The target was a GRAM domain-containing protein from a teleost fish, or possibly just one domain of it. Its site consisted mainly of β-strands, with neighboring loops and a little helix, and offered both backbone groups for hydrogen bonding and hydrophobic side chains to pack against.

The target sequence was: MALNRNHSQNGGVLINNGESVLRECKNVELSFTDFTSKTDLLKGTKKGSVYLTPYRMLFVSTNARDGLGSFMFPYYLMN

The starting binder was a 121-residue nanobody: QVQLVESGGRLVQTGGSLRLSCAASGDTSSIAGMGWFRQAPGKEREFVAAIVSSGGIQYYADSVAGRFTISRDNAKNTVALQMNSLKPEDTAIYYCAAVPRGYKDPGDDYWGQGTQVTVSS

The predicted pose of the binder on its target:
């Protein structure tokens, strides 16, 4: 997974050349229940958009005050 | 191939609670994530909730956050949606969805047939 690597200065999602967005979900809240003790970036509820690509799930925050501007979780780490 | 079967949809009163379940069968080792979408009459299908690990990372639509809880039993390949404080606006067909591991075309997502939830005022 990666923190703060997948958002542009203007709040857009950053993905690899040739990587397609297969699904976009706006107005999404992201929560971490097992990670809250590891870093302040993961604490609380984050509001933004989710992007599904063939390889990974990406979250981009719509709140400029969030320390977590983006969160990436690759499918091979799920289950 | 993976099959998804939703259950638990019914008529409930405003303020009531309901629990939906989705069972996955077939090649379930190929599933990377599971979640719920819904479609109300005259509206486009919208995201409700998703879970990407065994309870550590959850996503909720703003409209249901704080009222709905998604959970997953990885041993049984089931996902549940606990819906509390139901409103008439929650009336919809609820669809279970799954994303497979590895490369896929946009049409490779798995979808159930849907289960109707009706919230009366």
């Amino acid at each position: 997974m990666a923190l703060n690597r997948n958002h542009s200065q203007n709040g857009g999602v950053l993905i690899n050349n040739g990587e397609s967005v297969l699904r976009e979900c706006k107005n999404v809240e992201l929560s971490f229940t097992d990670f809250t003790s590891k870093t302040d970036l993961l604490k609380g509820t984050k509001k933004g958009s989710v992007y599904l690509t063939p390889y990974r799930m990406l979250f981009v925050s719509t709140n400029a005050r969030d320390g977590l501007g983006s969160f990436m979780f690759p499918y091979y780490l799920m289950n | 191939q993976v099959q998804l079967v939703e259950s638990g949809g019914r008529l409930v009163q405003t303020g009531g609670s309901l629990r939906l379940s989705c069972a996955a069968s077939g090649d379930t080792s190929s599933i990377a994530g599971m979640g719920w979408f819904r479609q109300a009459p005259g509206k486009e299908r919208e995201f409700v909730a998703a879970i990407v690990s065994s309870g550590g990372i959850q996503y909720y639509a703003d409209s249901v956050a704080g009222r709905f809880t998604i959970s997953r039993d990885n041993a049984k390949n089931t996902v549940a949606l606990q819906m509390n404080s139901l409103k008439p606006e929650d009336t919809a067909i609820y669809y279970c969805a799954a994303v497979p591991r590895g490369y896929k075309d946009p049409g490779d997502d798995y979808w159930g047939q849907g289960t109707q939830v009706t919230v009366s005022s």

Numbering runs sequentially along each chain and follows no antibody scheme. Every structure and effect described here was predicted by a model, and none was measured.

At the start, the nanobody's CDR2 and the framework after it ran alongside a target strand, with binder G56, Q58, Y60 and D62 making backbone hydrogen bonds to target T33, S31, E29 and N27, respectively. CDR3 reached target R23, Y75, M78 and N79. Each mutant was built on the current lead, meaning the best design so far, and compared with it.

For the I31K mutant, predicted binding to the target deteriorated. This CDR1 isoleucine had no stable contact with the target, and with lysine in its place the model could not position the nanobody reliably. The contacts therefore offered no explanation for the decline, and the starting design remained the current lead.

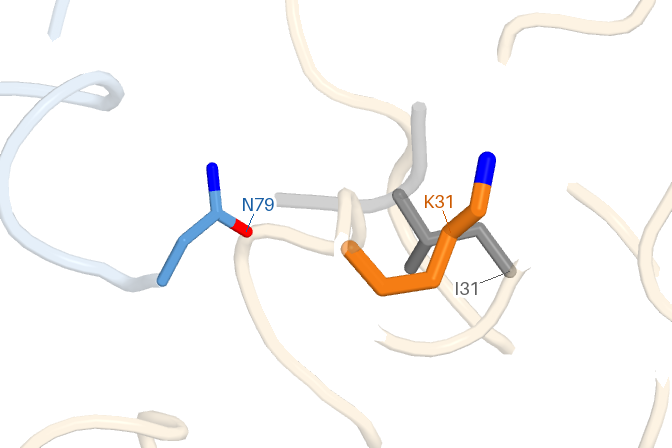
Binder replacement I31K is shown near target N79, with the old side chain in gray, the new one in orange and the target in blue. Here and below, any dashes link polar atoms that lie close in one sampled model; the description keeps to bonds found in a majority of the models.

The model's verdict on Y59D was severely impaired binding. In CDR2, the tyrosine had rested against target V28, L30, V50, M57 and F59, a thoroughly hydrophobic group. The mutant gave no dependable bound structure. Presumably a short, charged aspartate could not cover that surface and would have been costly to strip of water.

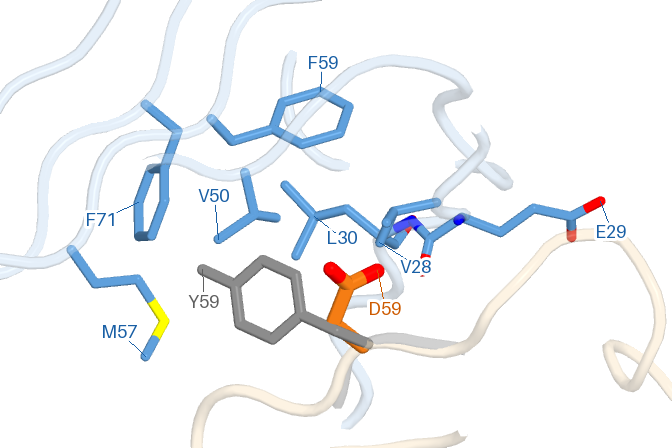
Y59D is overlaid on the earlier pose among target V28, E29, L30, V50, M57, F59 and F71.

With I31R in place, the target was predicted to be engaged about as well as by the current lead. Like isoleucine, arginine found no lasting partner, while binder A32 and R101 lost contact with target M78. Since arginine was tolerated, positive charge alone seemed unlikely to explain the lysine result. The replacement was not kept.

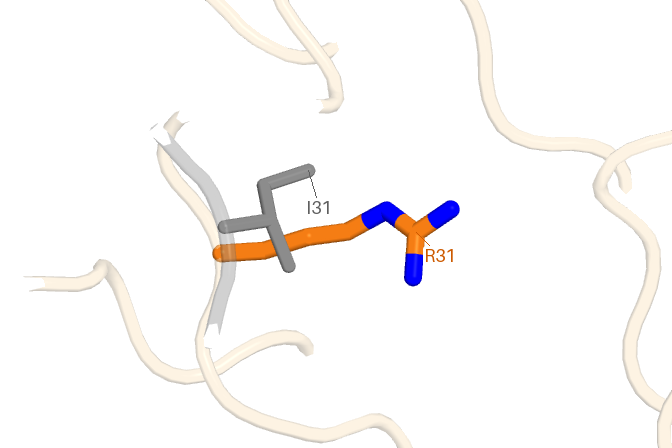
I31R is shown with no target residue near enough to draw.

Y103I, in CDR3, was evaluated next, and the computed call was neutral. The tyrosine had only grazed target P54 and Y55, whereas isoleucine leaned on target L22. Binder A32 and R101 again let go of target M78, so the gain and losses may have canceled. The current lead stayed as it was.

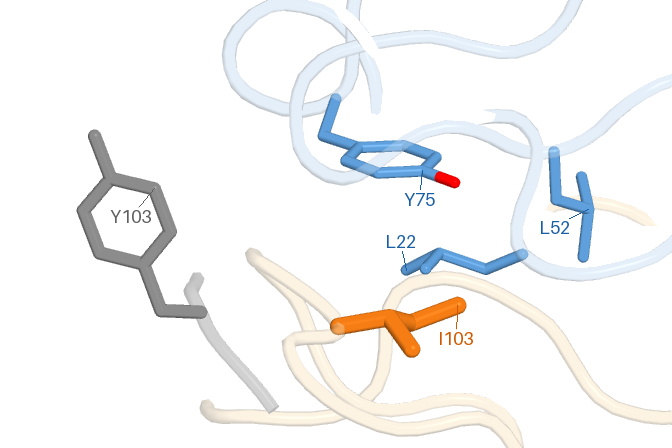
Y103I is shown by target L22, L52 and Y75, with the old binder overlaid on the new pose.

The replacement Y59R brought a steep decline in predicted binding, and the model could not settle on a complex. Arginine is long, but it ends in a charged group. With both charges faring badly here, the likely reading was that the patch around target V28, L30 and V50 needed a largely nonpolar partner.

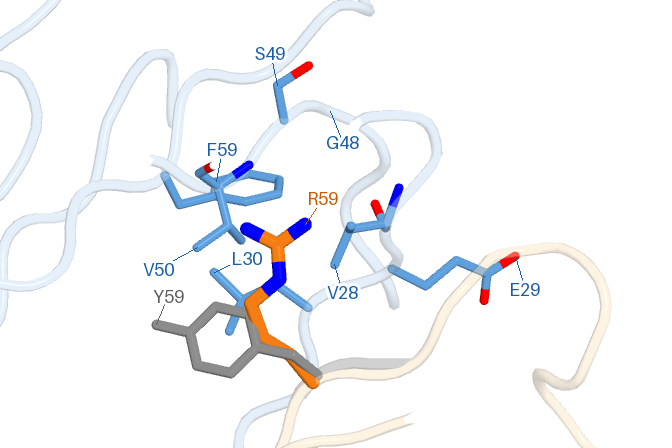
Y59R is overlaid on the earlier pose near target V28, E29, L30, V50 and F59.

For the K104E mutant, modelled binding persisted essentially unchanged. Lysine and glutamate alike only brushed target L22 and P54, which suggested that this CDR3 position was too peripheral for a charge reversal to matter. Binder Y103 picked up a hydrogen bond to target R23 without evident benefit, and the mutant was set aside.

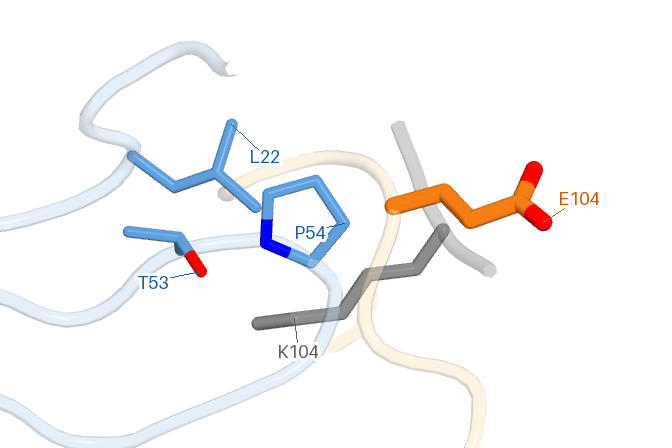
K104E is shown beside target L22, T53 and P54.

The prediction for Q58S was greatly improved binding. This CDR2 position kept its backbone hydrogen bond to target S31 but gave up the glutamine's bond to T33. Binder I57 gained contact with target L30, while binder V52 and Y59 lost target M57 and F59, respectively. Those changes did not obviously add up to so large a gain, though a smaller side chain may have let the paired strands settle together more comfortably. This mutant became the current lead.

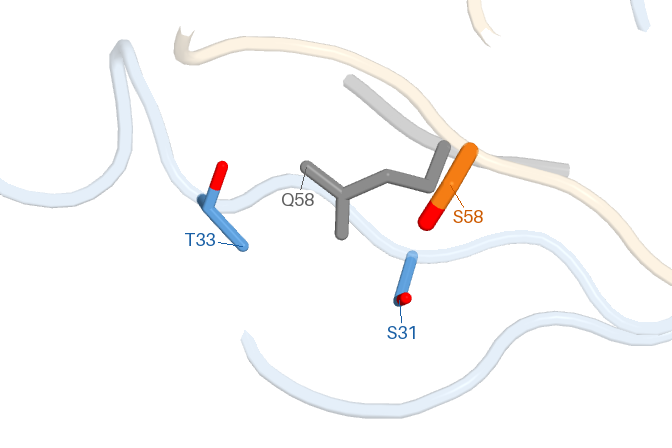
Q58S is shown across from target S31 and T33.

With G55N in place, the target was expected to be held far less well than by the current lead. The CDR2 glycine had hydrogen bonded through its backbone to target T33, and the mutant could not be placed with confidence. Glycine permits tight turns and close approaches, so adding a side chain may have strained or crowded the loop.

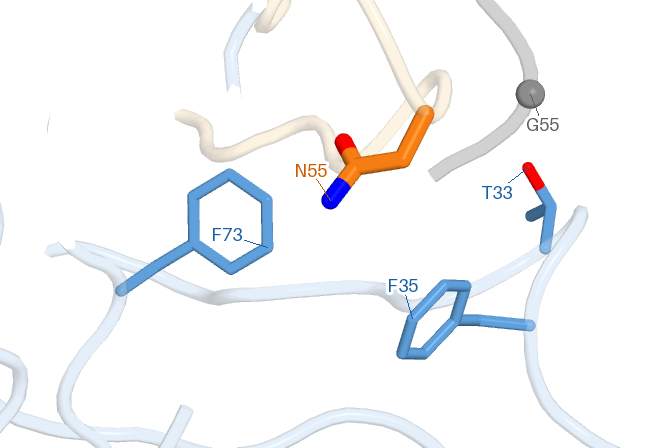
G55N is shown near target T33, F35 and F73.

S58P was assessed for its effect on binding, and the computed call was strongly unfavorable. Serine had paired its backbone with that of target S31, while proline yielded no trustworthy complex. Proline lacks an amide hydrogen and restricts backbone geometry, so it probably disrupted the strand pairing. Serine stayed.

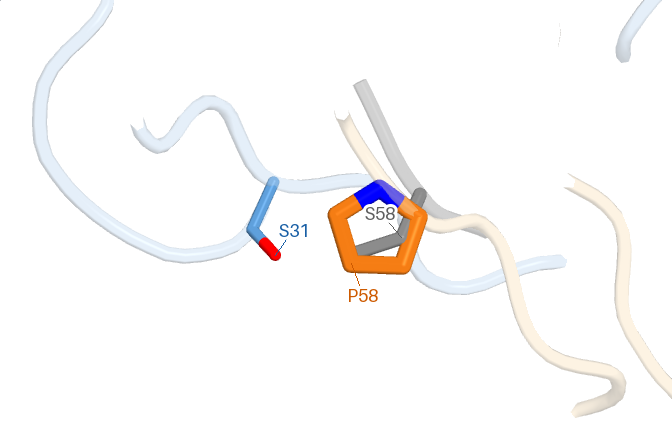
S58P is overlaid on the earlier pose next to target S31.

In CDR3 the binder then received R101W, and predicted binding declined. Arginine had hydrogen bonded to the backbone of target Y75 and M78, and tryptophan lay against those residues instead. Binder Y103 also lost target Y75, although binder G56 gained a backbone bond to target D34. The bulky ring apparently did not repay the interactions it cost, and it was dropped.

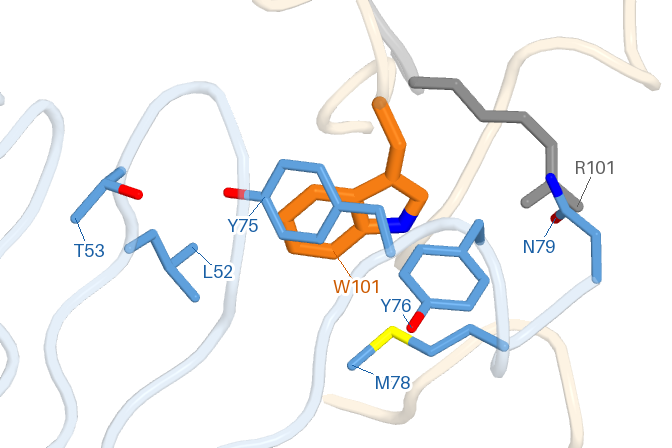
R101W is shown with target L52, T53, Y75, Y76, M78 and N79.

For the mutant combining G56I, S58Q, Y103G and K104R, predicted binding stayed about the same. Binder I56 kept the backbone bond to target T33 and added packing against F35 and F73, while the restored Q58 hydrogen bonded to target S31 and T33. Removing the Y103 ring sacrificed the packing it had by then acquired against target L22, L52 and Y75, and position 104 remained marginal.

Because this mutant undid the valuable Q58S without an overall loss, something in it probably compensated. I56 was a plausible candidate, but it was never tested alone. None of these replacements was carried forward.

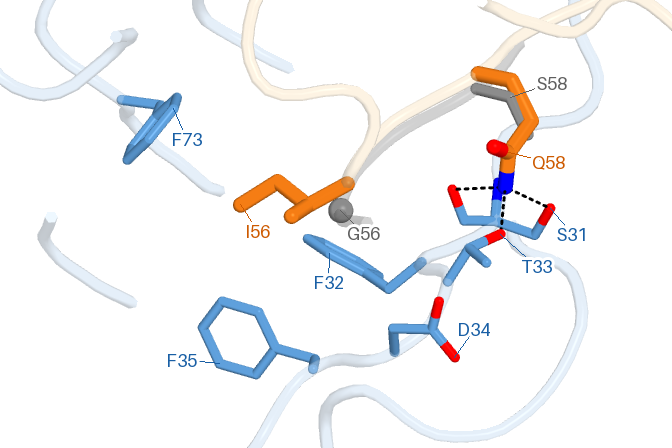
G56I and S58Q are shown along target S31, F32, T33, D34, F35 and F73.

Y103I was tried again, now alongside S58, and the model returned impaired binding. Here the tyrosine had been lying against target L22, L52 and Y75, of which isoleucine reached only L22. Binder P106 lost its contact with that leucine as well. The same replacement had been neutral earlier, probably because the tyrosine then had little to lose. It was again left out.

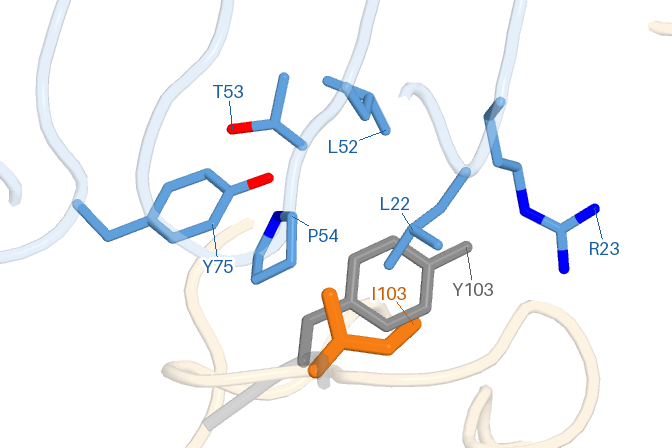
Y103I is shown among target L22, R23, L52, T53, P54 and Y75.

With V99Y in place, the target was predicted to be engaged better than by the current lead. The CDR3 valine had scarcely reached target L52 and Y75, whereas tyrosine packed against both. The larger ring seemed to fill a gap, outweighing binder Y103's loss of contact with target Y75. The current lead now carried Q58S and V99Y.

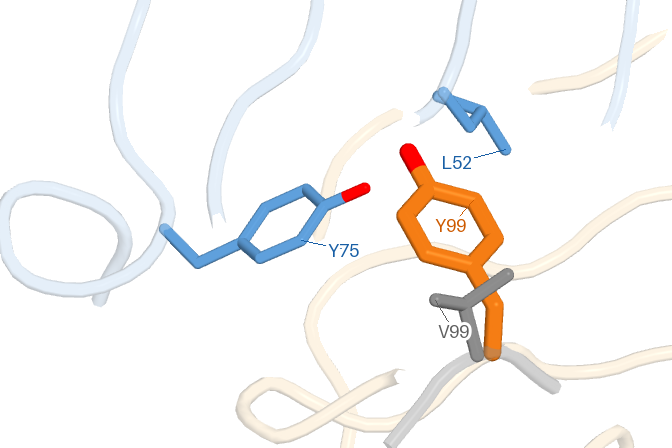
V99Y is shown beside target L52 and Y75.

G33V, V52L, R101K and D109L were evaluated together, and the computed call on binding was favorable. In CDR1, V33 met target L52, where glycine had had no steady partner. In CDR2, leucine extended the valine's contact with target M78 to M57 and F73. In CDR3, K101 lay against target Y75 and M78 without the arginine's hydrogen bonds, and L109 gave up the salt bridge to target R23.

Elsewhere, binder S58 added a hydrogen bond to target S31, and binder G102 formed a backbone bond with target P54. Binder Y59 traded target M57 for C25, and binder I57 lost target F35. Fuller hydrophobic packing may have outweighed the lost polar contacts, but no single replacement could be credited. All four entered the current lead.

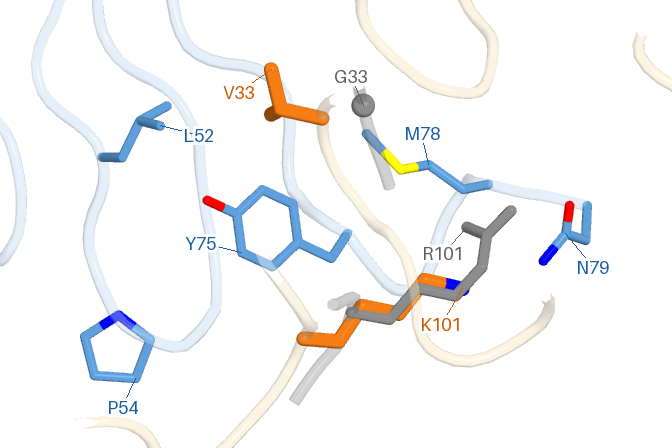
R101K and G33V are shown with target L52, P54, Y75, M78 and N79.

For the M34Q mutant, binding was expected to remain much as it was. Neither side chain at this CDR1 position held on to the target, which likely explained the indifference. Binder G56 and I57 gained contacts with target D34 and F35, respectively, while binder F37 lost target R23 and S58 lost its added bond to target S31. Methionine was retained.

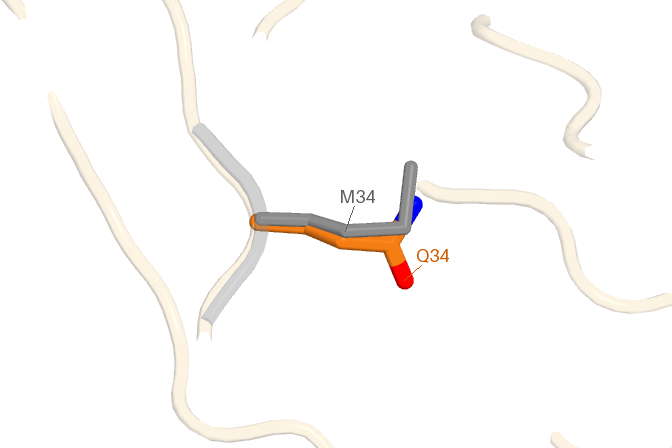
M34Q is shown without target residues, as none lay close enough.

The model likewise gave unaltered binding for D108Y. Neither residue at this CDR3 position made a persistent contact, so the new ring apparently had nothing to work with. Binder I57 regained target F35, while F37 and S58 lost the same contacts as in the preceding mutant. The current lead was unchanged.

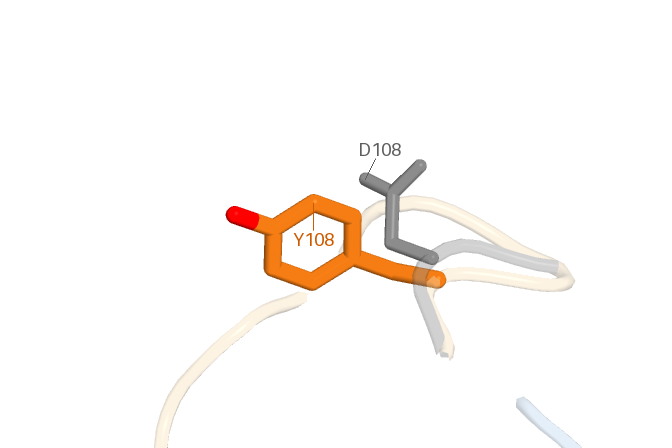
D108Y is shown with no target residue within drawing range.

With G55P, I57R, S58A and Y59W in place, modelled binding was far worse than for the current lead, and no reliable complex emerged. Beforehand, binder G55 had skimmed the target, I57 had nestled against target L30, F32, F71 and F73, S58 had bonded to target S31, and Y59 had covered target C25, V28, L30 and V50. A charge among the phenylalanines and a rigid proline in place of glycine were reasonable suspects, but their effects could not be separated from the others.

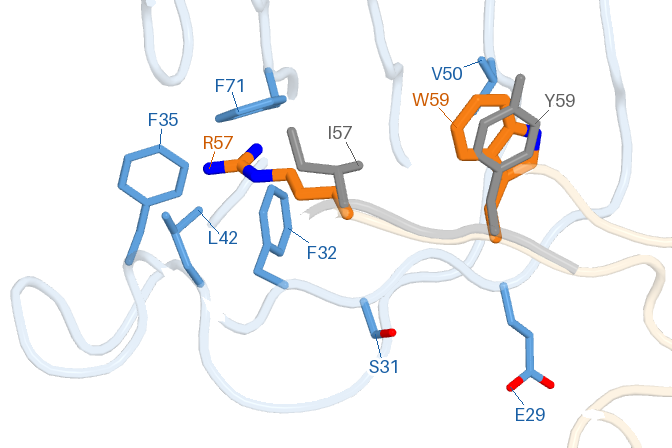
Y59W and I57R are overlaid on the earlier pose near target E29, S31, F32, F35, L42, V50 and F71.

The replacement S58R produced a large decline in predicted binding. Arginine preserved the backbone pairing with target S31 but exchanged serine's additional bond there for one to T33. Binder V33, I57 and Y59 lost target L52, L30 and C25, respectively, although I57 gained target F35 and binder Y103 gained target Y55. As with the original glutamine, a long side chain reaching T33 may have shifted the nanobody out of its better seating. It was not kept.

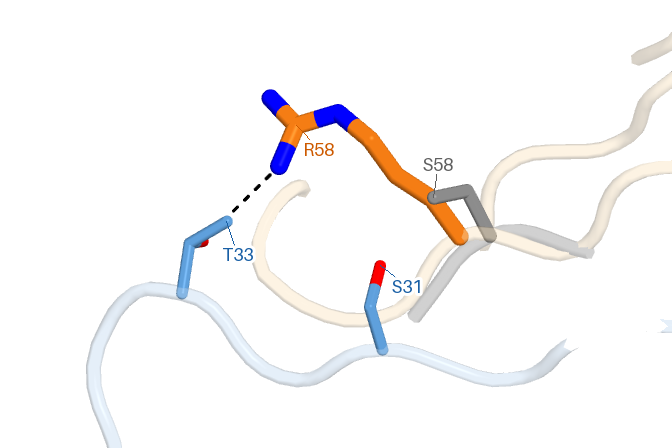
S58R is shown opposite target S31 and T33.

The best design overall carried G33V, V52L, Q58S, V99Y, R101K and D109L. It was predicted to bind far better than the starting nanobody, with a confidently modelled interface.

Its sequence was: QVQLVESGGRLVQTGGSLRLSCAASGDTSSIAVMGWFRQAPGKEREFVAAILSSGGISYYADSVAGRFTISRDNAKNTVALQMNSLKPEDTAIYYCAAYPKGYKDPGDLYWGQGTQVTVSS

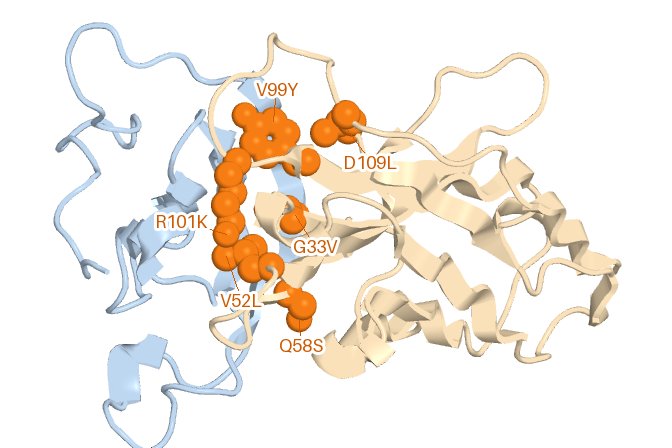
The whole final complex is shown with the target in pale blue, the binder in pale orange and the side chains that differ from the start as orange spheres.

What the predictions favored was a binder that paired its backbone, through positions 56, 58, 60 and 62, with the target stretch from N27 to T33, and covered the adjoining hydrophobic surface with I57 and Y59. Small serine was preferred at binder position 58, although glutamine was tolerated in one combination, and glycine was preferred at 55. A second patch, around target L52, Y75 and M78, favored a large aromatic residue at binder position 99, whose tyrosine ultimately also reached target L22 and the backbone of T53. Binder V33, L52, K101 and L109 were supported only as a set, and tyrosine outperformed isoleucine at 103 once it was engaged.

The predictions argued against either charge at binder position 59, proline or arginine at 58, asparagine at 55 and tryptophan at 101. Replacements at 31, 34, 104 and 108, which had little or no contact with the target, brought no predicted gain, and lysine at 31 was a liability.